Student: The target is the beta subunit of an aromatic-ring-hydroxylating dioxygenase from Burkholderiales, and the binder is a 74-residue minibinder.

Target sequence: MNELIPVRGSESEEVVSTLYREARLLDHEEYREWMKMVHPDIQYQAYFQQLRYRKDKRYKLPDKVYTIDERHDFLDARIRQFETGMQWSVDPPERFRRSLSNIEVFKASSTGNYQVFLNVFVVRNRRVHDETTYSYGREEEWVRGEAGLQLLKRVVSLDERFLLGKNVNFFL

Starting design: GLLSDEQIQRLVDFLEKYSRERKSVSEVLKEDPELKEIFEEVVKEYKLDKDLKNKSFMELRFIFTAIIIEEIDQ

Here is the predicted structure of the unmutated complex.
């Protein structure tokens, strides 16, 4: 049976520091540096949960609706597209500020990999008047690689603010 | 709303069936006539961009999820 064992001390601090470095890389649009901490076998998913009121029975809705399910090749393609936009069409660029909170670090007994749970708050703005905020939950798996920890799996629980008409073209 | 209950349920069924699909929207529309039908109906009723079939499934799923929520809240 797989069991999650809490990680404490310097081992936990290393995982948390990795999360903060990732957030900084993404906020600074250093996507190629970010990809170095992304495992080649990454599974990157996001879903909406409970699209209806609990009492509403008009429709047969699944518990989770996955809207993002990407692998390394898709993430790389998004970065290339982003690089093109940054070079040719996006001026001024959007600015992102990621705040990470409620971080819990476990080690999975079956794999020895880290299982991490956290909340993320993102401010996304462009100039003075265009500002959107997001709040979401993240559950993810990090694995020890030769150059440090690598992101193997990320599952994001989206809320309905993600539907406010802007494309979700940033990494979660 | 702009959609019938049947159309909403078909759209919900689409999101579940292709929730983890990695093929492009264009590829799936060629392979699934029932999906193509509901896709074209929704594009028409909501007056969506004709180029939507050329976008990623990520973009399509967000748009269709927003439509479902709007129709359900009716």
């Amino acid at each position: 049976m797989n069991e999650l064992i809490p990680v404490r001390g310097s081992e936990s601090e290393e995982v948390v520091s990795t999360l903060y470095r990732e957030a900084r890389l993404l906020d600074h649009e250093e996507y190629r540096e970010w990809m170095k901490m992304v495992h080649p076998d990454i599974q990157y998913q996001a879903y909406f949960q409970q699209l209806r009121y609990r009492k509403d029975k008009r429709y047969k809705l699944p518990d989770k609706v996955y809207t993002i399910d990407e692998r390394h090749d898709f993430l790389d393609a998004r970065i290339r597209q982003f690089e093109t936009g940054m070079q040719w069409s996006v001026d001024p660029p959007e600015r992102f500020r990621r705040s990470l909170s409620n971080i819990e670090v476990f080690k999975a007994s079956s794999t020895g990999n880290y299982q991490v749970f956290l909340n993320v708050f993102v401010v996304r703005n462009r100039r003075v008047h265009d500002e959107t905020t997001y709040s979401y939950g993240r559950e993810e798996e990090w694995v020890r690689g030769e150059a440090g920890l690598q992101l193997l799996k990320r599952v994001v629980s989206l809320d309905e603010r993600f539907l406010l008409g802007k494309n979700v073209n940033f990494f979660l | 709303g702009l959609l019938s209950d049947e159309q909403i349920q078909r759209l919900v069924d689409f999101l579940e069936k292709y929730s983890r699909e990695r093929k492009s929207v264009s590829e799936v529309l060629k392979e699934d006539p029932e999906l193509k039908e509901i896709f074209e109906e929704v594009v028409k009723e909501y007056k969506l961009d004709k180029d939507l079939k050329n976008k990623s499934f990520m973009e399509l799923r967000f748009i269709f999820t927003a439509i479902i929520i709007e129709e359900i809240d009716q």

How does the binder sit?

Tutor: It uses mainly two helices. The first lays D5, I8, Q9, V12 and E16 along the target's loop from Y59 to P62. The fifth sets F62 among the target's F48, T67, I68, L158 and V168, with the binder's T65, A66 and I69 continuing that largely hydrophobic patch. A binder loop adds R20 and R22, which reach the target's stretch from Y66 to D73. All structures and binding effects we discuss are computed predictions, not measurements.

Student: Step 1 edits D to I at position 5 and Q to M at position 9. What happens?

Tutor: It ranks worse than the start. The binder's D5 hydrogen-bonds to the target's Y59, and its Q9 to the backbone of the target's K60. Hydrophobic replacements cannot keep those bonds, which may explain the drop, but the variant has no reliable pose to inspect.

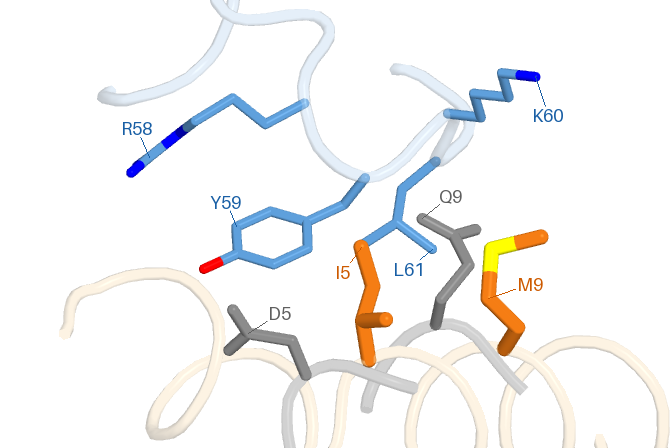
D to I at position 5 and Q to M at position 9 near the target's R58, Y59, K60 and L61, with old side chains gray, new ones orange and target residues blue. In every panel, a dashed line is a polar contact in that particular model; the text counts only contacts that most of the models share.

Student: And Q to F at position 9 alone?

Tutor: Predicted affinity is lower, and the pose is uncertain. Phenylalanine is bulkier and has no amide to offer the target's K60 backbone. Both replacements here remove that group, so I infer that it is useful.

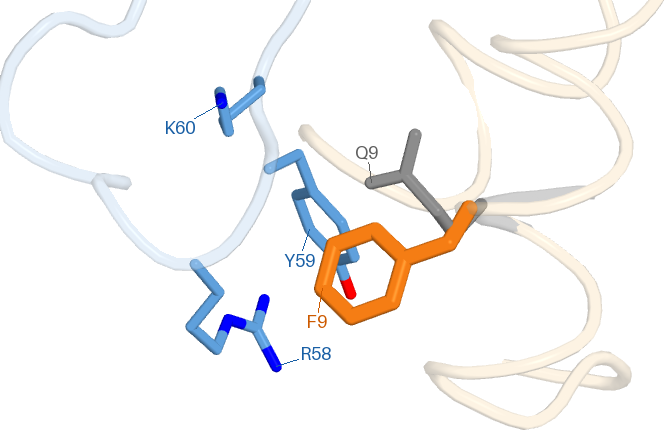
Q to F at position 9, beside the target's R58, Y59 and K60.

Student: Step 3 combines D to N at position 5, R to W at position 20 and E to D at position 59.

Tutor: That ranks worse. In the start, the binder's D5 bonds to the target's Y59, R20 rests against the target's Y66 and D69, and E59 grazes the target's N167. The variant cannot be placed with confidence, so I cannot single out a cause.

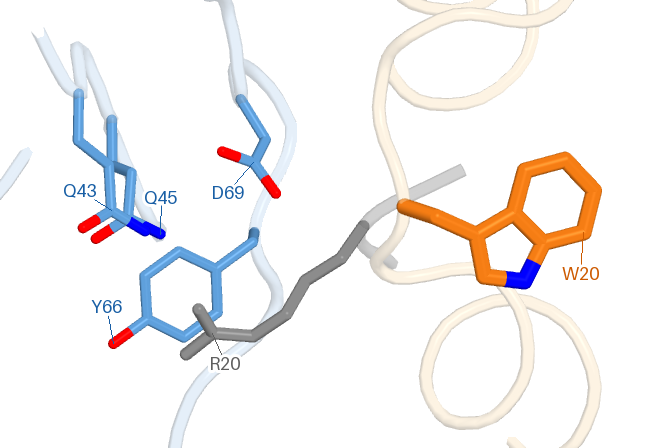
R to W at position 20, overlaid on the earlier design's pose, with the target's Q43, Q45, Y66 and D69.

Student: What about S to T at position 19 with R to W at position 20?

Tutor: The ranking is about the same, so the start remains the current lead. Threonine leans on the target's Y66, which serine only brushes. Tryptophan keeps arginine's contacts with the target's Y66 and D69 and adds Q45. A large ring can apparently fit here, but the added contact brings no clear gain.

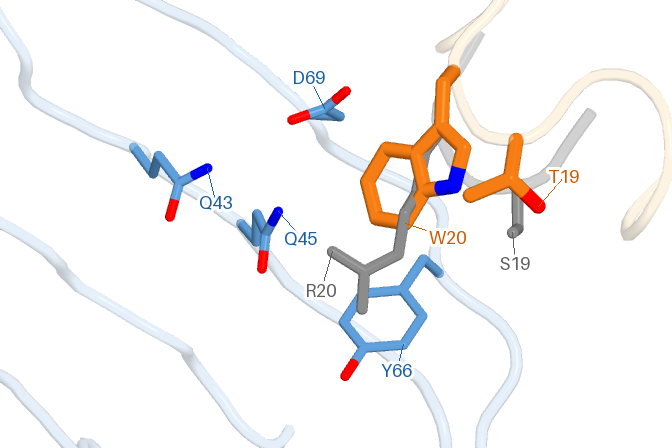
S to T at position 19 and R to W at position 20, near the target's Q43, Q45, Y66 and D69.

Student: Step 5 has E to Q at position 16, A to I at position 66 and I to T at position 69.

Tutor: This variant ranks worse. The original residues touch the target's P62, its L163, and its L51 and E160, respectively. Isoleucine might crowd L163, and threonine offers L51 less hydrophobic surface, but without a dependable pose those are guesses.

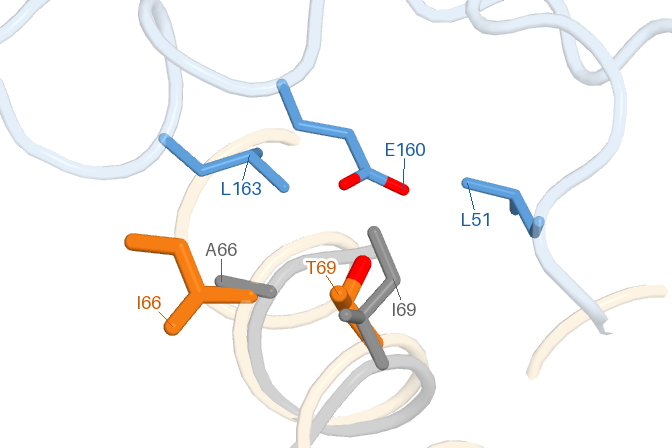
A to I at position 66 and I to T at position 69, with the target's L51, E160 and L163.

Student: How does R to Q at position 22 fare?

Tutor: It ranks better and becomes the current lead. The binder's arginine forms a salt bridge with the target's D73, but also sits near the target's R71, another positive charge. Neutral glutamine hydrogen-bonds to D73 and lies against the target's F74. Relief of repulsion is a plausible reason, though the binder's R20 now approaches R71 itself. Elsewhere, the binder's D5 gains a salt bridge with the target's R58, while its I72 loses a backbone hydrogen bond to that residue.

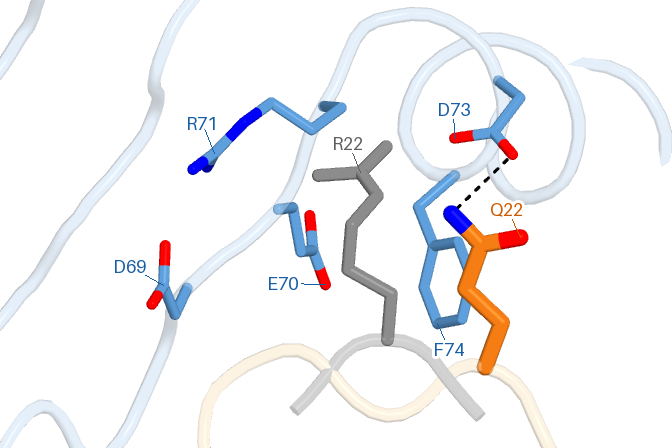
R to Q at position 22, among the target's D69, E70, R71, D73 and F74.

Student: Step 7 edits E to N at position 59 and T to I at position 65.

Tutor: Predicted affinity is lower than the current lead's. There, the binder's E59 hydrogen-bonds to the target's N167, and its T65 to the target's T67. Both bonds disappear, as does the salt bridge from the binder's D5. Isoleucine touches the target's F48, T67 and L163, but that broader contact does not appear to compensate. Either edit could be responsible.

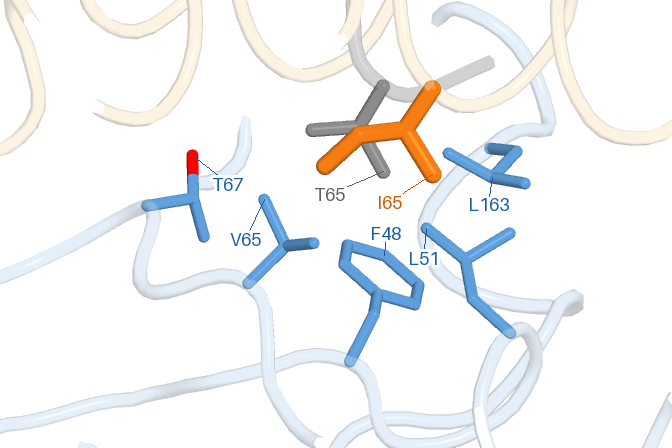
T to I at position 65, with the target's F48, L51, V65, T67 and L163.

Student: And E to L at position 16 with F to Q at position 62?

Tutor: The pair ranks far worse, with no trustworthy pose. The binder's E16 touches only the target's P62, whereas its F62 nestles into the hydrophobic patch around the target's F48, I68, L158 and V168. I suspect the exchange of that ring for a polar amide, though this step does not isolate it.

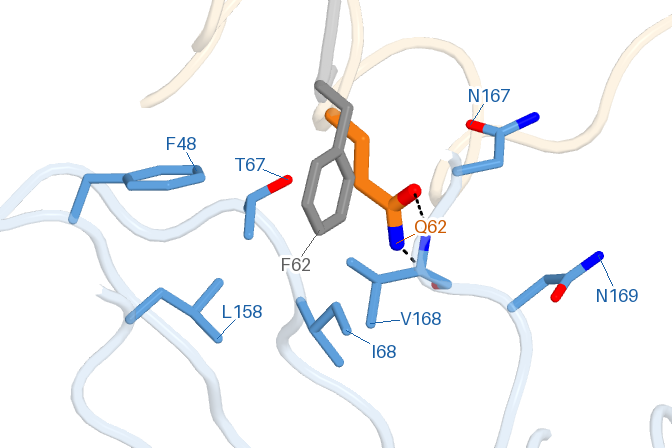
F to Q at position 62, amid the target's F48, T67, I68, L158, N167, V168 and N169.

Student: Step 9 brings R to A at position 20, E to N at position 59 and Q to W at position 74.

Tutor: Predicted affinity is far lower. Alanine is probably too short to keep R20's contacts with the target's D69 and R71, and asparagine may again miss the bond to the target's N167. The binder's Q74 has no steady partner to lose. The new pose is too uncertain to check these ideas.

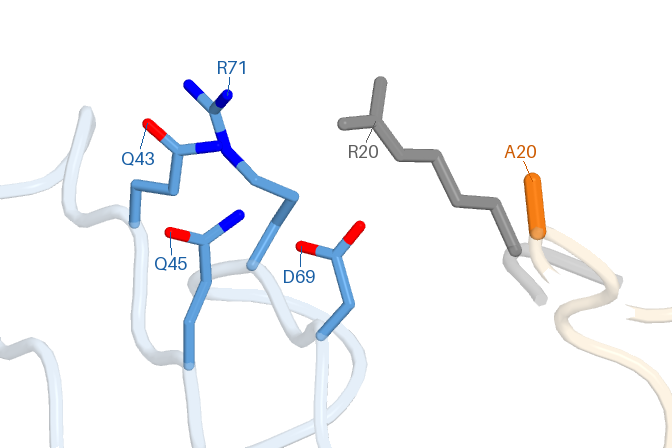
R to A at position 20, near the target's Q43, Q45, D69 and R71.

Student: What does S to Q at position 19 do?

Tutor: It ranks worse. The current lead's serine only skims the target's D69, and the variant yields no reliable placement, so the contacts do not explain this result.

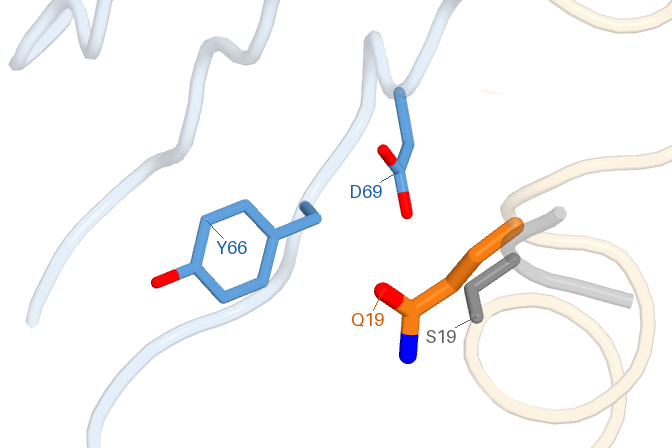
S to Q at position 19, beside the target's Y66 and D69.

Student: Step 11 edits I to V at position 8, E to V at position 16 and T to A at position 65.

Tutor: It ranks far better, and all three edits go into the current lead. Each smaller side chain keeps a target partner: V8 has Y59, V16 has P62 and A65 has F48. Position 65 gives up its hydrogen bond to the target's T67, while the binder's S19 gains one to the target's D69. Valine plausibly suits a proline ring better than charged glutamate does, and alanine favors a helix more than threonine. Less bulk may also let the binder settle closer, but the credit belongs to the set.

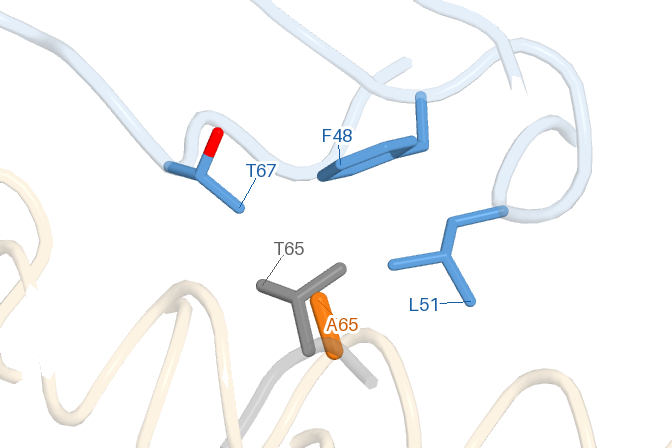
T to A at position 65, with the target's F48, L51 and T67.

Student: What about S to D at position 19, E to D at position 59 and F to Y at position 62?

Tutor: Together they rank far worse, leaving the pose unresolved. Aspartate at 19 would put a negative charge beside the target's D69, serine's bonding partner. Aspartate at 59 may fall short of the target's N167, and tyrosine would bring a hydroxyl into the hydrophobic patch. Any of these could hurt.

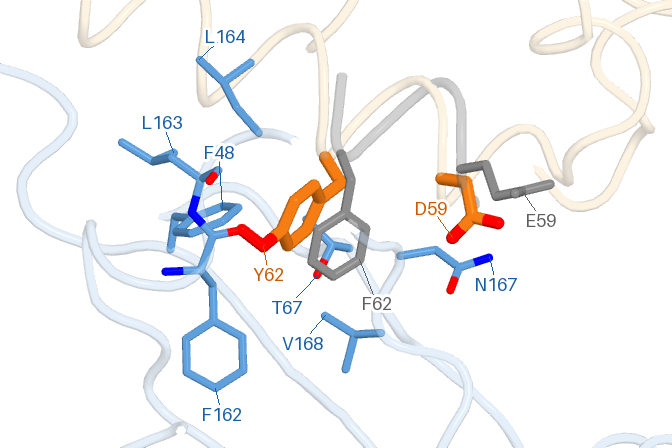
E to D at position 59 and F to Y at position 62, near the target's F48, T67, F162, L163, L164, N167 and V168.

Student: Step 13 pairs V to I at position 12 with S to Q at position 19.

Tutor: Predicted affinity is higher, making this the current lead. Isoleucine keeps valine's contact with the target's L61 and extends to its Y59. Glutamine preserves the hydrogen bond to the target's D69 and also rests on its Y66. The same glutamine ranks worse in step 10, so either its value depends on the surrounding edits or isoleucine supplies the gain.

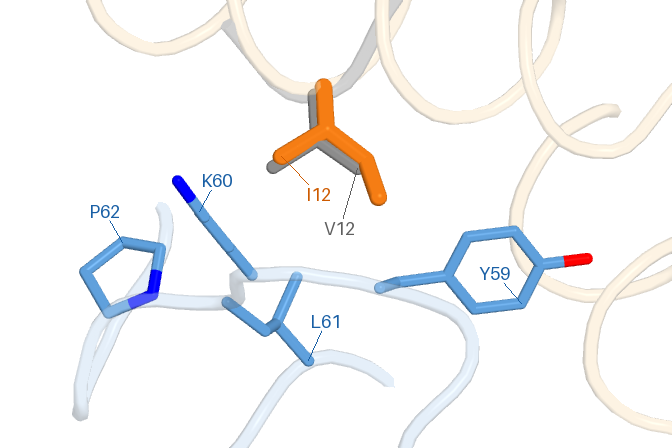
V to I at position 12, against the target's Y59, K60, L61 and P62.

Student: And L to M at position 11, E to D at position 34 and R to K at position 61?

Tutor: That combination ranks worse. Binder positions 11 and 34 have no lasting target contact before or after. Lysine keeps arginine's hydrogen bond to the backbone of the target's T67 but no longer packs against that residue. The binder's Q19 also trades its bond to the target's D69 for one to the Y66 backbone. These shifts may matter, though effects within the binder remain possible.

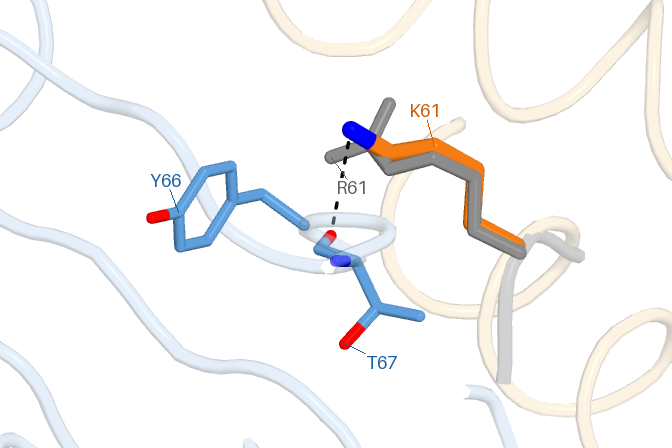
R to K at position 61, by the target's Y66 and T67.

Student: Step 15 edits F to Y at position 39 and D to N at position 73.

Tutor: Predicted affinity is essentially unchanged, and the current lead stays. Neither ring at binder position 39 steadily meets the target. The binder's D73 forms a salt bridge with the target's R54, which asparagine merely grazes, suggesting that this bridge contributes little.

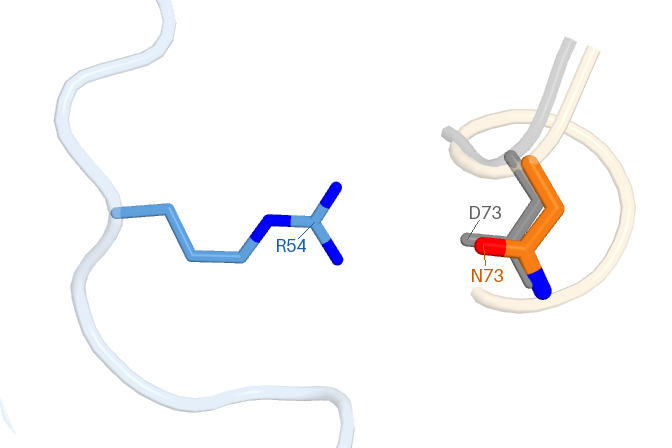
D to N at position 73, next to the target's R54.

Student: Which design is best overall?

Tutor: The one from step 13, which ranks far better than the start and has a confidently predicted interface. It carries V8, I12, V16, Q19, Q22 and A65.

Final design: GLLSDEQVQRLIDFLVKYQREQKSVSEVLKEDPELKEIFEEVVKEYKLDKDLKNKSFMELRFIFAAIIIEEIDQ

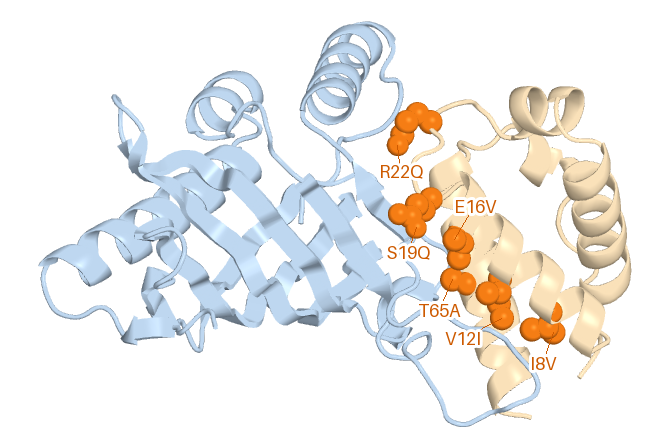
The final complex, with the target pale blue, the binder pale orange and side chains that differ from the start as orange spheres.

Student: So what does this target want from a binder?

Tutor: The predictions favor two well-fitted hydrophobic surfaces. On the fifth helix, F62 occupies the patch around the target's F48, with small alanines at 65 and 66 and I69 reaching the target's L51. On the first, V8, I12 and V16 follow the target's Y59, L61 and P62.

Around these, they favor polar side chains that reach their partners: the binder's D5 for the target's R58 and Y59, Q9 for the K60 backbone, E59 for N167, R61 for T67 and, in this final setting, Q19 for D69. Binder position 20 accommodates arginine or tryptophan, while 22 prefers neutral glutamine to arginine near the target's R71.

They argue against losing the amide at binder position 9. More tentatively, since those edits come in groups, they disfavor polar groups at 62, shorter side chains at 59, added bulk at 65 or 66, and a negative charge at 19.